# Editing a nanobody against a Roseivirga pacifica protein

The target was a DUF4468 domain-containing protein from Roseivirga pacifica, possibly just one domain of it: MAQDFPQSQWYEGSVTLDDGKTKNGVIKYDLDANSIQIAINSKIETYHASQFYTFSIIMQEDKLKRDFYVLPFKNSAGYERPTIFELIAEGTKSLLAREYIATTTSSAGSYSGYSRYGYRYPYYNPSPMGNTTRRYLAFRLFLADDQGNVVALNSKKSDVIEELGNHQKELKRFVKHEKLKVDRVADMAKLVQYFNTLENL

The starting binder was a 117-residue nanobody: QVQLQESGGGLVQAGGSLRLSCAASGSIFSIYDVGWYRQAPGKQRELVAVIDDVGAYYADSVKGRFTISRDNAKNTVYLQMDSLRPEDTAVYYCNAANPGHRGGEYWGQGTQVTVSS

Folding the sequences together gives this model.
């Protein structure tokens, strides 16, 4: 049941604790709890984001390595605390993500979903009254600068481009030419990678 | 356009409980921090509680008595208020704010909570 979502499964991986020590084992991450569990020799240890710097996991199906980092982040009410982010694209500006399970309701027999990399399948729970409540993996996106400052991104193209800072004309042209959608992780990765290429020229 | 609608306010005796609800139109809770603020007559609006995708946070004056929670399926945030005091008397406002630069902010019209001694 819970095995259909990445956060409910265990993956081979490693964690680097705040004392610098690295532990290898099988990791289950929980972004809502801002924590991970690691199983080592049948013993389960739990670490909150305040207790480690980074962890990595290897996805079983495609052997994709996923890297997660803990960075300070301030919410809209001014509370700052260590927060787990997934690294999606690295450079002068880095694209970060936090996945969550989103829900929508549609007429019976209609299904849709979203994948972080375009290869994940949607999840769903049909309702008893014939309406379909769909659960699917979605992402909040963030940018980090080279100082570790993190800002959340919104769903407006002009605001995303402005947040990148430099190369405004080139970025606007690229988004238009490639027909990028800012609500798609793969497209945002292309945009941020393009920005980082421009920064190296 | 996003609209926030509060409900659940009313008159209650000291020591009692109320549960406030904030329902949103659209999928606002997928990218917004959602919070409760309150304003007593003659005072500035103050934060009561906020929930983001990492956790819940409370003003010191309500910690241990109030609980904020979220139901993303219903697009609704709740404020359970226990052990109410006359000092909790205020208009309570729901707020949804994007933590990002230029993300925007939405407010409900507010719901009155009155705690009699």
């Amino acid at each position: 049941m819970a095995q259909d979502f990445p956060q409910s499964q265990w993956y081979e991986g490693s964690v680097t604790l705040d004392d610098g020590k690295t532990k290898n084992g099988v990791i289950k991450y929980d972004l809502d709890a801002n924590s991970i569990q690691i199983a080592i020799n049948s013993k389960i240890e739990t670490y909150h984001a305040s207790q480690f710097y980074t962890f990595s996991i290897i996805m079983q199906e495609d052997k994709l390595k996923r890297d997660f980092y803990v960075l300070p982040f301030k919410n809209s009410a001014g509370y700052e605390r260590p927060t787990i982010f997934e690294l999606i694209a690295e450079g002068t500006k880095s694209l970060l993500a936090r996945e969550y399970i989103a829900t929508t309701t549609s007429s019976a027999g209609s299904y849709s979903g979203y994948s972080r990399y375009g290869y994940r399948y949607p999840y769903y729970n049909p309702s008893p009254m014939g309406n379909t409540t769909r659960r699917y993996l979605a992402f909040r996106l963030f940018l980090a600068d080279d100082q570790g400052n993190v800002v959340a991104l919104n769903s407006k193209k002009s605001d995303v481009i402005e947040e990148l800072g430099n190369h405004q004309k080139e970025l606007k042209r690229f988004v238009k030419h490639e027909k990028l959608k800012v609500d798609r992780v793969a497209d945002m990765a292309k945009l941020v990678q393009y920005f980082n290429t421009l920064e190296n020229l | 356009q996003v609209q926030l609608q509060e409900s659940g306010g009313g008159l209650v005796q000291a020591g009692g409980s109320l549960r406030l609800s904030c329902a949103a139109s659209g999928s606002i809770f997928s990218i917004y921090d959602v919070g409760w603020y309150r304003q007593a007559p003659g005072k500035q609006r103050e934060l009561v509680a906020v929930i983001d995708d990492v956790g819940a946070y409370y003003a010191d004056s309500v910690k241990g008595r109030f609980t904020i929670s979220r139901d993303n399926a219903k697009n609704t945030v709740y404020l359970q208020m226990d052990s109410l005091r006359p000092e909790d008397t205020a208009v309570y406002y729901c707020n949804a704010a994007n933590p990002g630069h230029r993300g925007g902010e939405y407010w409900g019209q507010g719901t009155q909570v009155t705690v009699s001694s």

The site spanned target strands carrying F73, N75, Y79, R81, R98, Y100 and R140, a loop with S76 and A77, and a helix with D159, E162 and E163. All structures here were modeled, so every effect on binding is a prediction rather than a measurement.

Residues are numbered sequentially along each chain, not by an antibody scheme. At each step, a script edited the template, meaning the best binder so far.

## CDR2 and the helix-facing end of CDR3

Step 1 was Y57E. In CDR2, Y57 had rested against target Y79 and R81 and hydrogen-bonded to R81. The variant was predicted to bind more tightly and became the template. Glutamate kept that packing and formed a salt bridge with R81, while binder H101 gained contact with target V151 and a hydrogen bond to E163. A negative charge probably suited the arginine better than a neutral hydroxyl did.

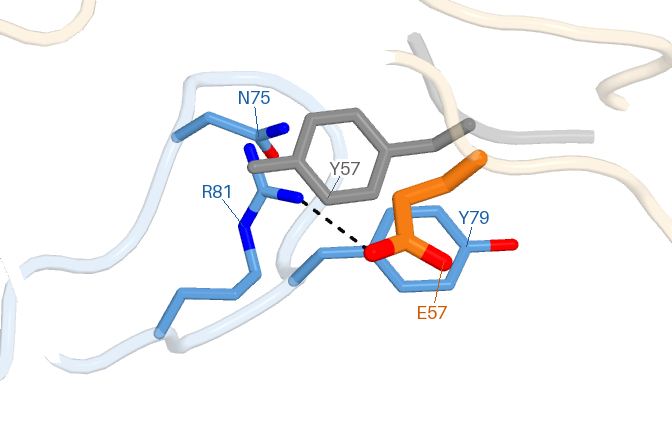
Y57E beside target N75, Y79 and R81, with the old side chain gray, the new one orange and target residues blue. The close-ups each come from a single predicted structure, whose polar contacts are dashed; some don't hold up in repeat predictions, and the text doesn't count them.

Step 2 was I31L+N98S+R102Y. In CDR1, I31 had packed on target Y100 and R140, with a backbone hydrogen bond to R140. In CDR3, N98 had grazed target R140 and A152 through N154, while R102 touched D159 and formed a salt bridge with E162.

Tighter binding was predicted, and all three edits were carried forward. Binder L31 kept the packing without the hydrogen bond, S98 brushed target S76, and Y102 lay across D159, E162 and E163. Broader coverage of the helix may have outweighed the lost salt bridge, though no edit was tested alone.

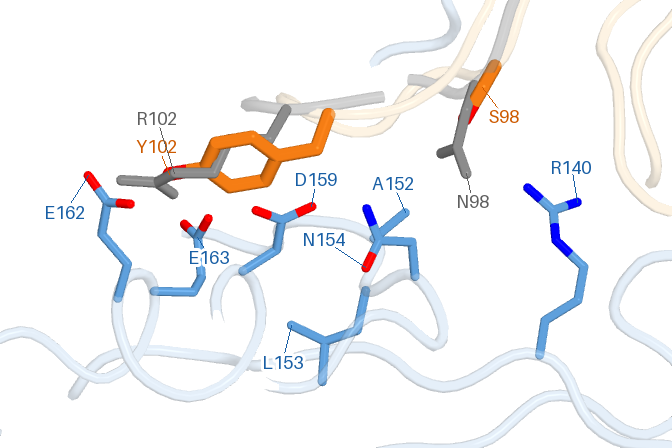
R102Y and N98S with target R140, A152, L153, N154, D159, E162 and E163.

## Around the target's arginines

Step 3 was S30R+L31Y+D53E. Binder S30 and L31 had both touched target Y100, and L31 also met R140. D53, in CDR2, had formed salt bridges with target R98 and R140 and a backbone hydrogen bond to R98. This variant was predicted to bind much more weakly, with no reliable placement on the target. Every replacement was larger, so crowding was a plausible cause even with the charge at 53 preserved.

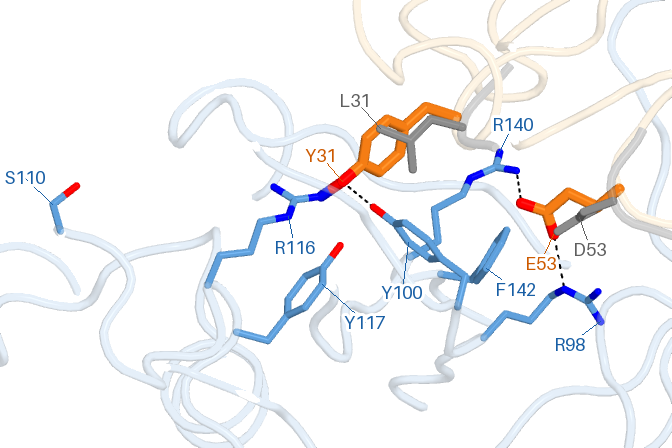
D53E and L31Y with target R98, Y100, S110, R116, Y117, R140 and F142.

Step 4 tried D52N+Y58D+G100Q. Binder D52 had packed against and hydrogen-bonded to target N75, and paired with R81. Binder Y58 and G100 had only skimmed target Y79 and A152, respectively. Predicted binding was far weaker, and the pose was uncertain. Asparagine could not supply the charge for R81, but losing an aromatic ring or a flexible glycine might also have mattered.

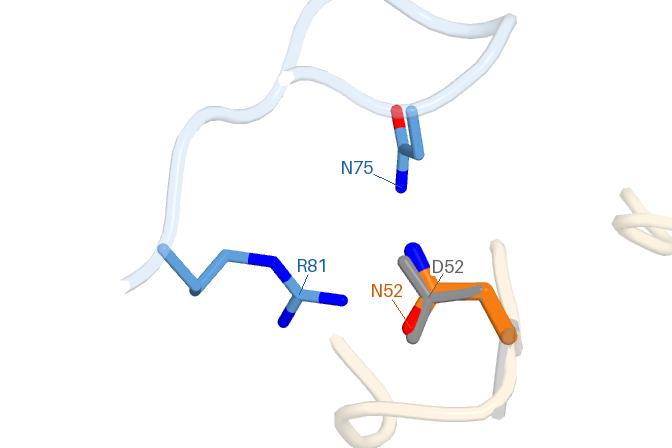
D52N laid onto the template's pose, beside target N75 and R81.

Step 5 combined S27Y+D53F+E57F. In CDR1, S27 had grazed target T103, while binder D53 paired with target R98 and R140, and E57 with R81. The variant was predicted to bind more weakly.

Binder Y27 found no lasting contact. F53 packed among target F73, T83, R98, R140 and F142, and F57 against Y79 and R81. Meanwhile, binder S30 lost target Y100, and P99 lost F73 and N75. The added packing apparently did not make up for the missing salt bridges and neighboring contacts.

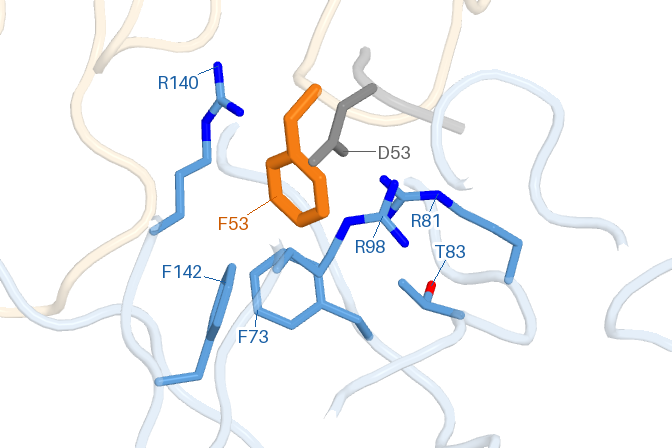
D53F among target F73, R81, T83, R98, R140 and F142.

Step 6 was D52S+D53G+E57Q, at the CDR2 acids that had paired with target R81, R98 and R140. Much weaker binding was predicted, and no convincing complex emerged. Neutralizing all three probably left those arginines without partners, although each acid's share was unknown.

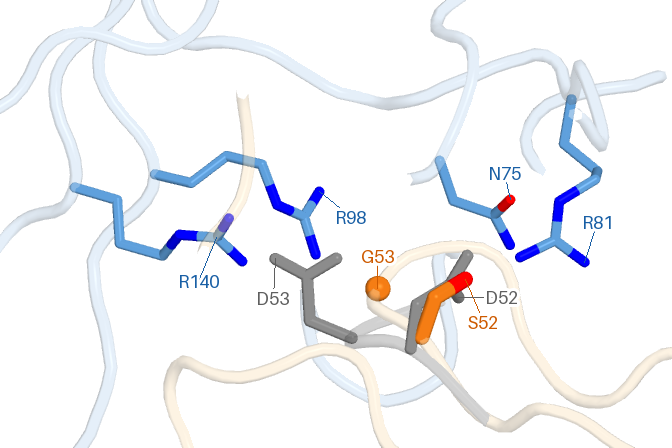
D53G and D52S laid onto the template's pose, with target N75, R81, R98 and R140.

## CDR3, CDR1 and the loop around target S76

Step 7 was D33Y+P99D+Y102S. In CDR1, D33 had touched target N75 and S76, hydrogen-bonding to the side chain and backbone of S76. Binder P99 had rested on target F73 and N75, and Y102 on the helix. The prediction was much weaker binding, without a dependable pose. Any of these edits could have removed a useful contact.

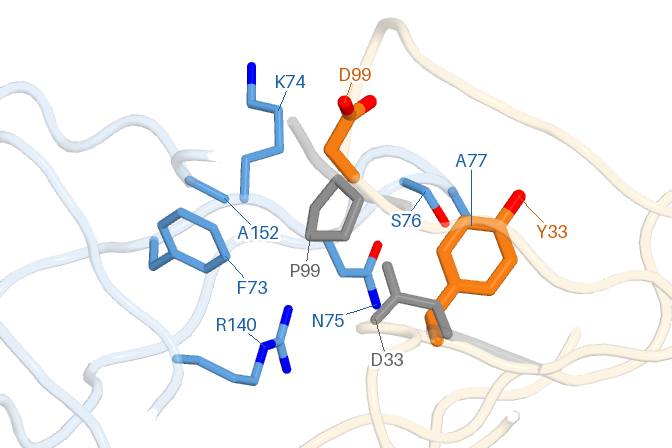
D33Y and P99D laid onto the template's pose, with target F73, K74, N75, S76, A77, R140 and A152.

Step 8 made Y58D+S98D+G100P, where the old residues had lightly touched target Y79, S76 and A152, respectively. This design was predicted to bind far more weakly and could not be placed with confidence. Such faint contacts did not explain the result, though proline may have restricted a bend that glycine allowed.

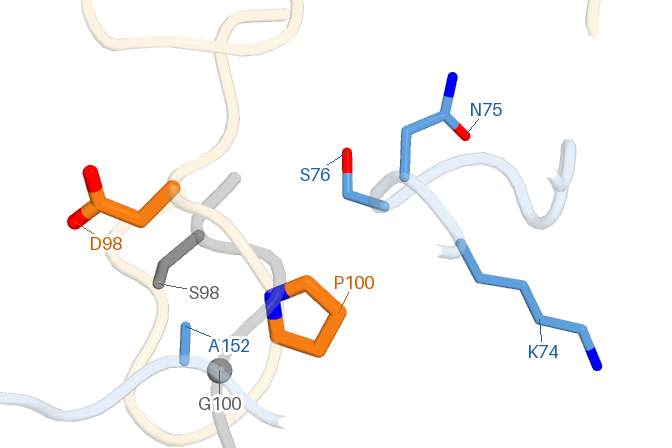
G100P and S98D near target K74, N75, S76 and A152.

Step 9 was G26L+V50P+Y102K. In CDR1, G26 had no consistent partner. Binder V50 had packed on target A77 and Y79, and Y102 on the acidic helix. Binding was predicted to be much weaker, with the pose unresolved. Lysine's charge looked suited to the helix, but any benefit may have been swamped by losing the ring or the glycine, or by proline disturbing the strand at 50.

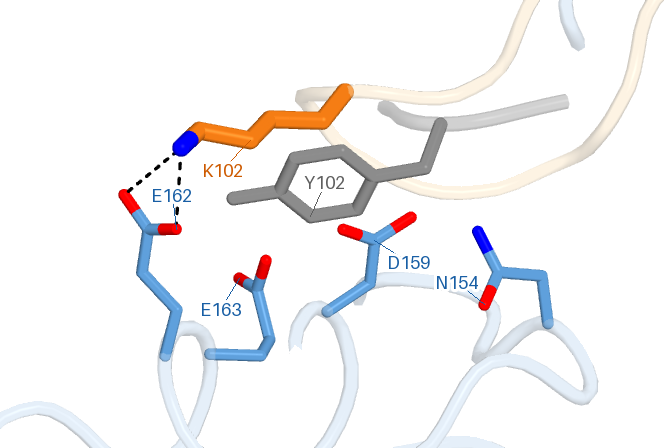
Y102K beside target N154, D159, E162 and E163.

Step 10 brought S27Y+S30E+A97E. Binder S30 had packed on target Y100, while S27 and A97 just reached target T103 and S76, respectively. The variant was predicted to bind much more weakly and lacked a trustworthy pose. Glutamates may have been too large or too charged for these spots, but the cause remained open.

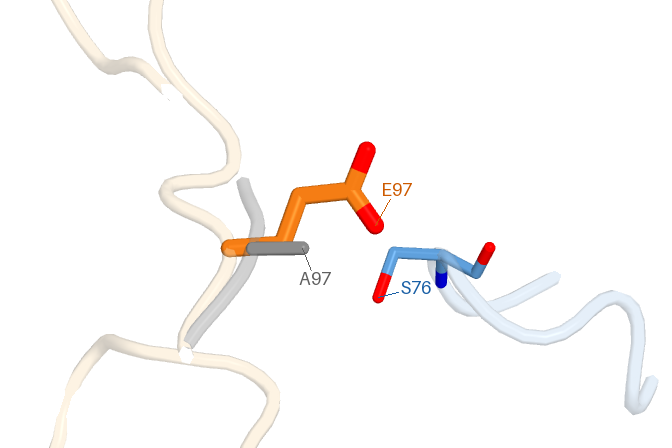
A97E laid onto the template's pose, near target S76.

## CDR2 and the target strands

Step 11 was S27A+D53Y+E57Y. Binder S27 had brushed target T103, D53 had paired with target R98 and R140, and E57 with R81. Far weaker binding was predicted.

Binder A27 made no stable contact. Y53 packed on target F73, R140, F142 and A152, while Y57 kept the Y79 and R81 packing and hydrogen-bonded to R81. Binder P99 gained contacts with target L153 and N154, but binder S30 and L31 lost target Y100, and D52 lost its salt bridge. As in step 5, rings seemed poor substitutes for this pair of acids.

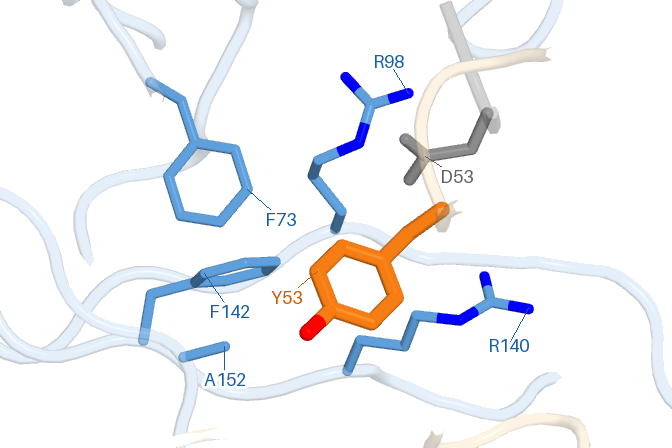
D53Y with target F73, R98, R140, F142 and A152.

Step 12 was S27N+V54I+A56E. Binder V54 had packed on target N34, while S27 and A56 grazed target T103 and R81, respectively. The variant was predicted to bind more tightly and became the new template.

Binder I54 reached both N34 and R81, whereas N27 and E56 held no steady contact. Framework L47 gained target A77, and binder D52 lost its packing on N75 but kept the hydrogen bond. Isoleucine's extra carbon may have improved the fit, or E56 may have attracted the arginines from a distance. Neither was isolated.

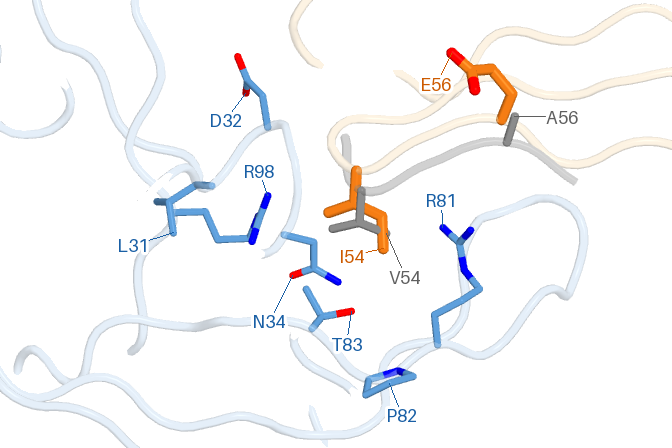
V54I and A56E with target L31, D32, N34, R81, P82, T83 and R98.

## The CDR3 contacts and their neighbors

Step 13 was S98F+P99R+Y102T. Binder S98 had brushed target S76, and P99 had packed on F73 and N75. Binder Y102 had covered target D159, E162 and E163, with a backbone hydrogen bond to N154. Predicted binding became much weaker.

Binder F98 packed on target A152 through N154. R99 touched target F73, N75 and S76 and made a backbone hydrogen bond with A152, while T102 kept its predecessor's contacts except E163. Binder L31 and D52 also regained packing on target R140 and N75, respectively. The contacts explained little here, but losing proline's rigidity and tyrosine's broad face may have been costly.

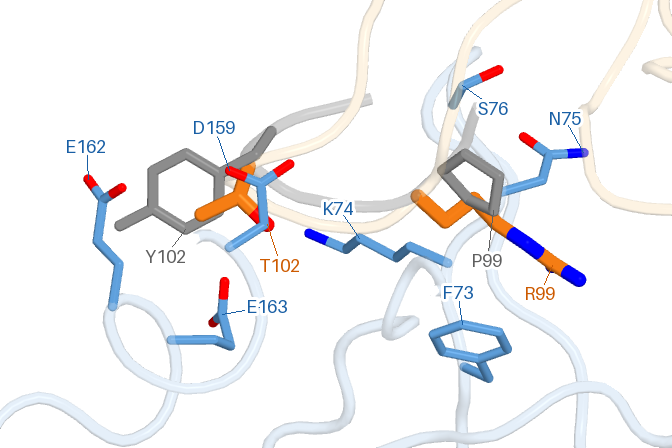
P99R and Y102T with target F73, K74, N75, S76, D159, E162 and E163.

Step 14 tried D33T+D52N+Y102W. Binder D33 had hydrogen-bonded to target S76, D52 had engaged N75 and R81, and Y102 had lain along the helix. The model gave no reliable pose and predicted much weaker binding. These fairly conservative swaps still removed two charges and enlarged a ring, any of which could have upset the fit.

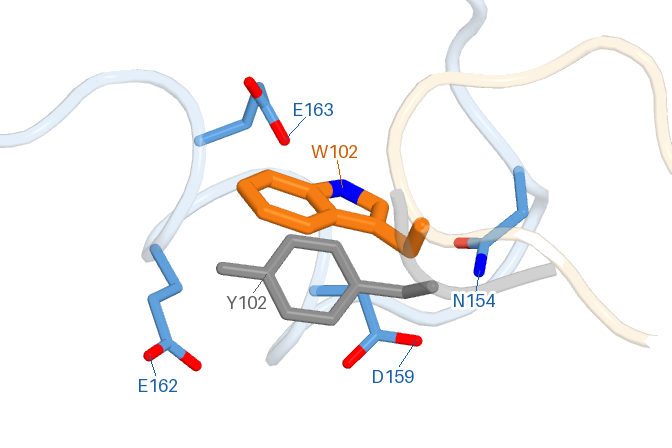
Y102W laid onto the template's pose, with target N154, D159, E162 and E163.

Step 15 was I54V+E57D+P99E. Binder I54 had packed on target N34 and R81, E57 had touched Y79 and paired with R81, and P99 had rested on F73 and N75. This combination was predicted to bind far more weakly, with its placement in doubt. Earlier templates had accommodated valine, so the shorter acid at 57 and the loss of proline were likelier causes.

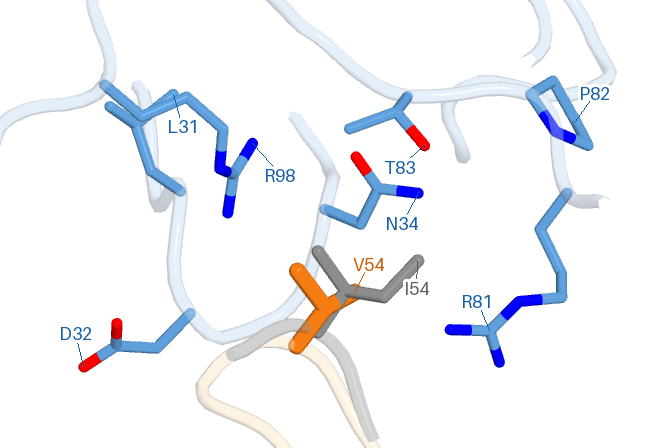
I54V laid onto the template's pose, with target L31, D32, N34, R81, P82, T83 and R98.

Step 16 was N27T+Y58W+A97M. Binder N27 had no regular partner, and Y58 and A97 only grazed target Y79 and S76, respectively. Much weaker binding was predicted, with no settled pose. The contacts offered no clear reason, though added bulk might have disturbed the nanobody's own packing.

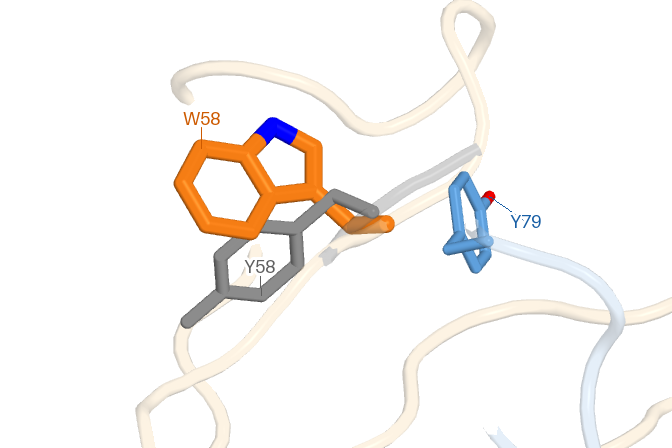
Y58W laid onto the template's pose, beside target Y79.

Step 17 was P99D alone, replacing the proline that had packed on target F73 and N75. The variant was predicted to bind much more weakly and had no credible pose. Proline probably provided both a nonpolar surface and a constrained backbone, which aspartate could not. Its loss may also have contributed in steps 7, 13 and 15.

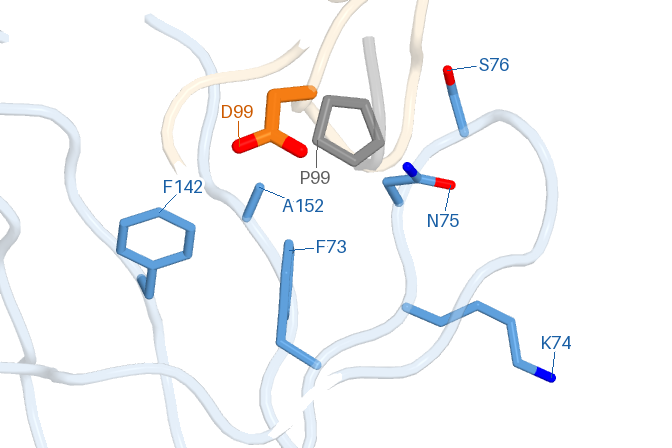
P99D laid onto the template's pose, with target F73, K74, N75, S76, F142 and A152.

## The whole interface

The best design came from step 12 and carried S27N+I31L+V54I+A56E+Y57E+N98S+R102Y. It had a confidently modeled interface and was predicted to bind much more tightly than the starting nanobody.

Its sequence was: QVQLQESGGGLVQAGGSLRLSCAASGNIFSLYDVGWYRQAPGKQRELVAVIDDIGEEYADSVKGRFTISRDNAKNTVYLQMDSLRPEDTAVYYCNAASPGHYGGEYWGQGTQVTVSS

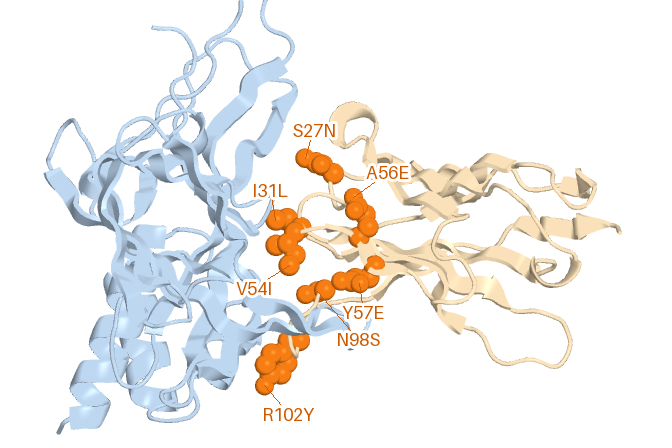
The final complex, with the target pale blue, the binder pale orange and side chains that differ from the start as orange spheres.

Against this target, the predictions favored acids facing the arginines: binder D52 and E57 for target R81, and binder D53 for target R98 and R140. Binder D33 supplied hydrogen bonds to target S76. Around these polar contacts, they favored aliphatic side chains, with binder L47 and V50 on target A77 and Y79, and I54 on N34 and R81. A small serine at binder position 30 met target Y100.

In CDR3, the favored arrangement put proline at 99 against target F73 and N75, histidine at 101 against V151 and E163, and tyrosine at 102 across the acidic helix. Only Y57E and P99D were tested alone, so the evidence was firmest for glutamate at 57 and proline at 99.

The predictions argued against neutralizing the CDR2 acids or trading them for rings, and against putting a charge at 99. They also suggested caution with bulk or charge at binder positions 58, 97, 98 and 100, even though those residues scarcely touched the target.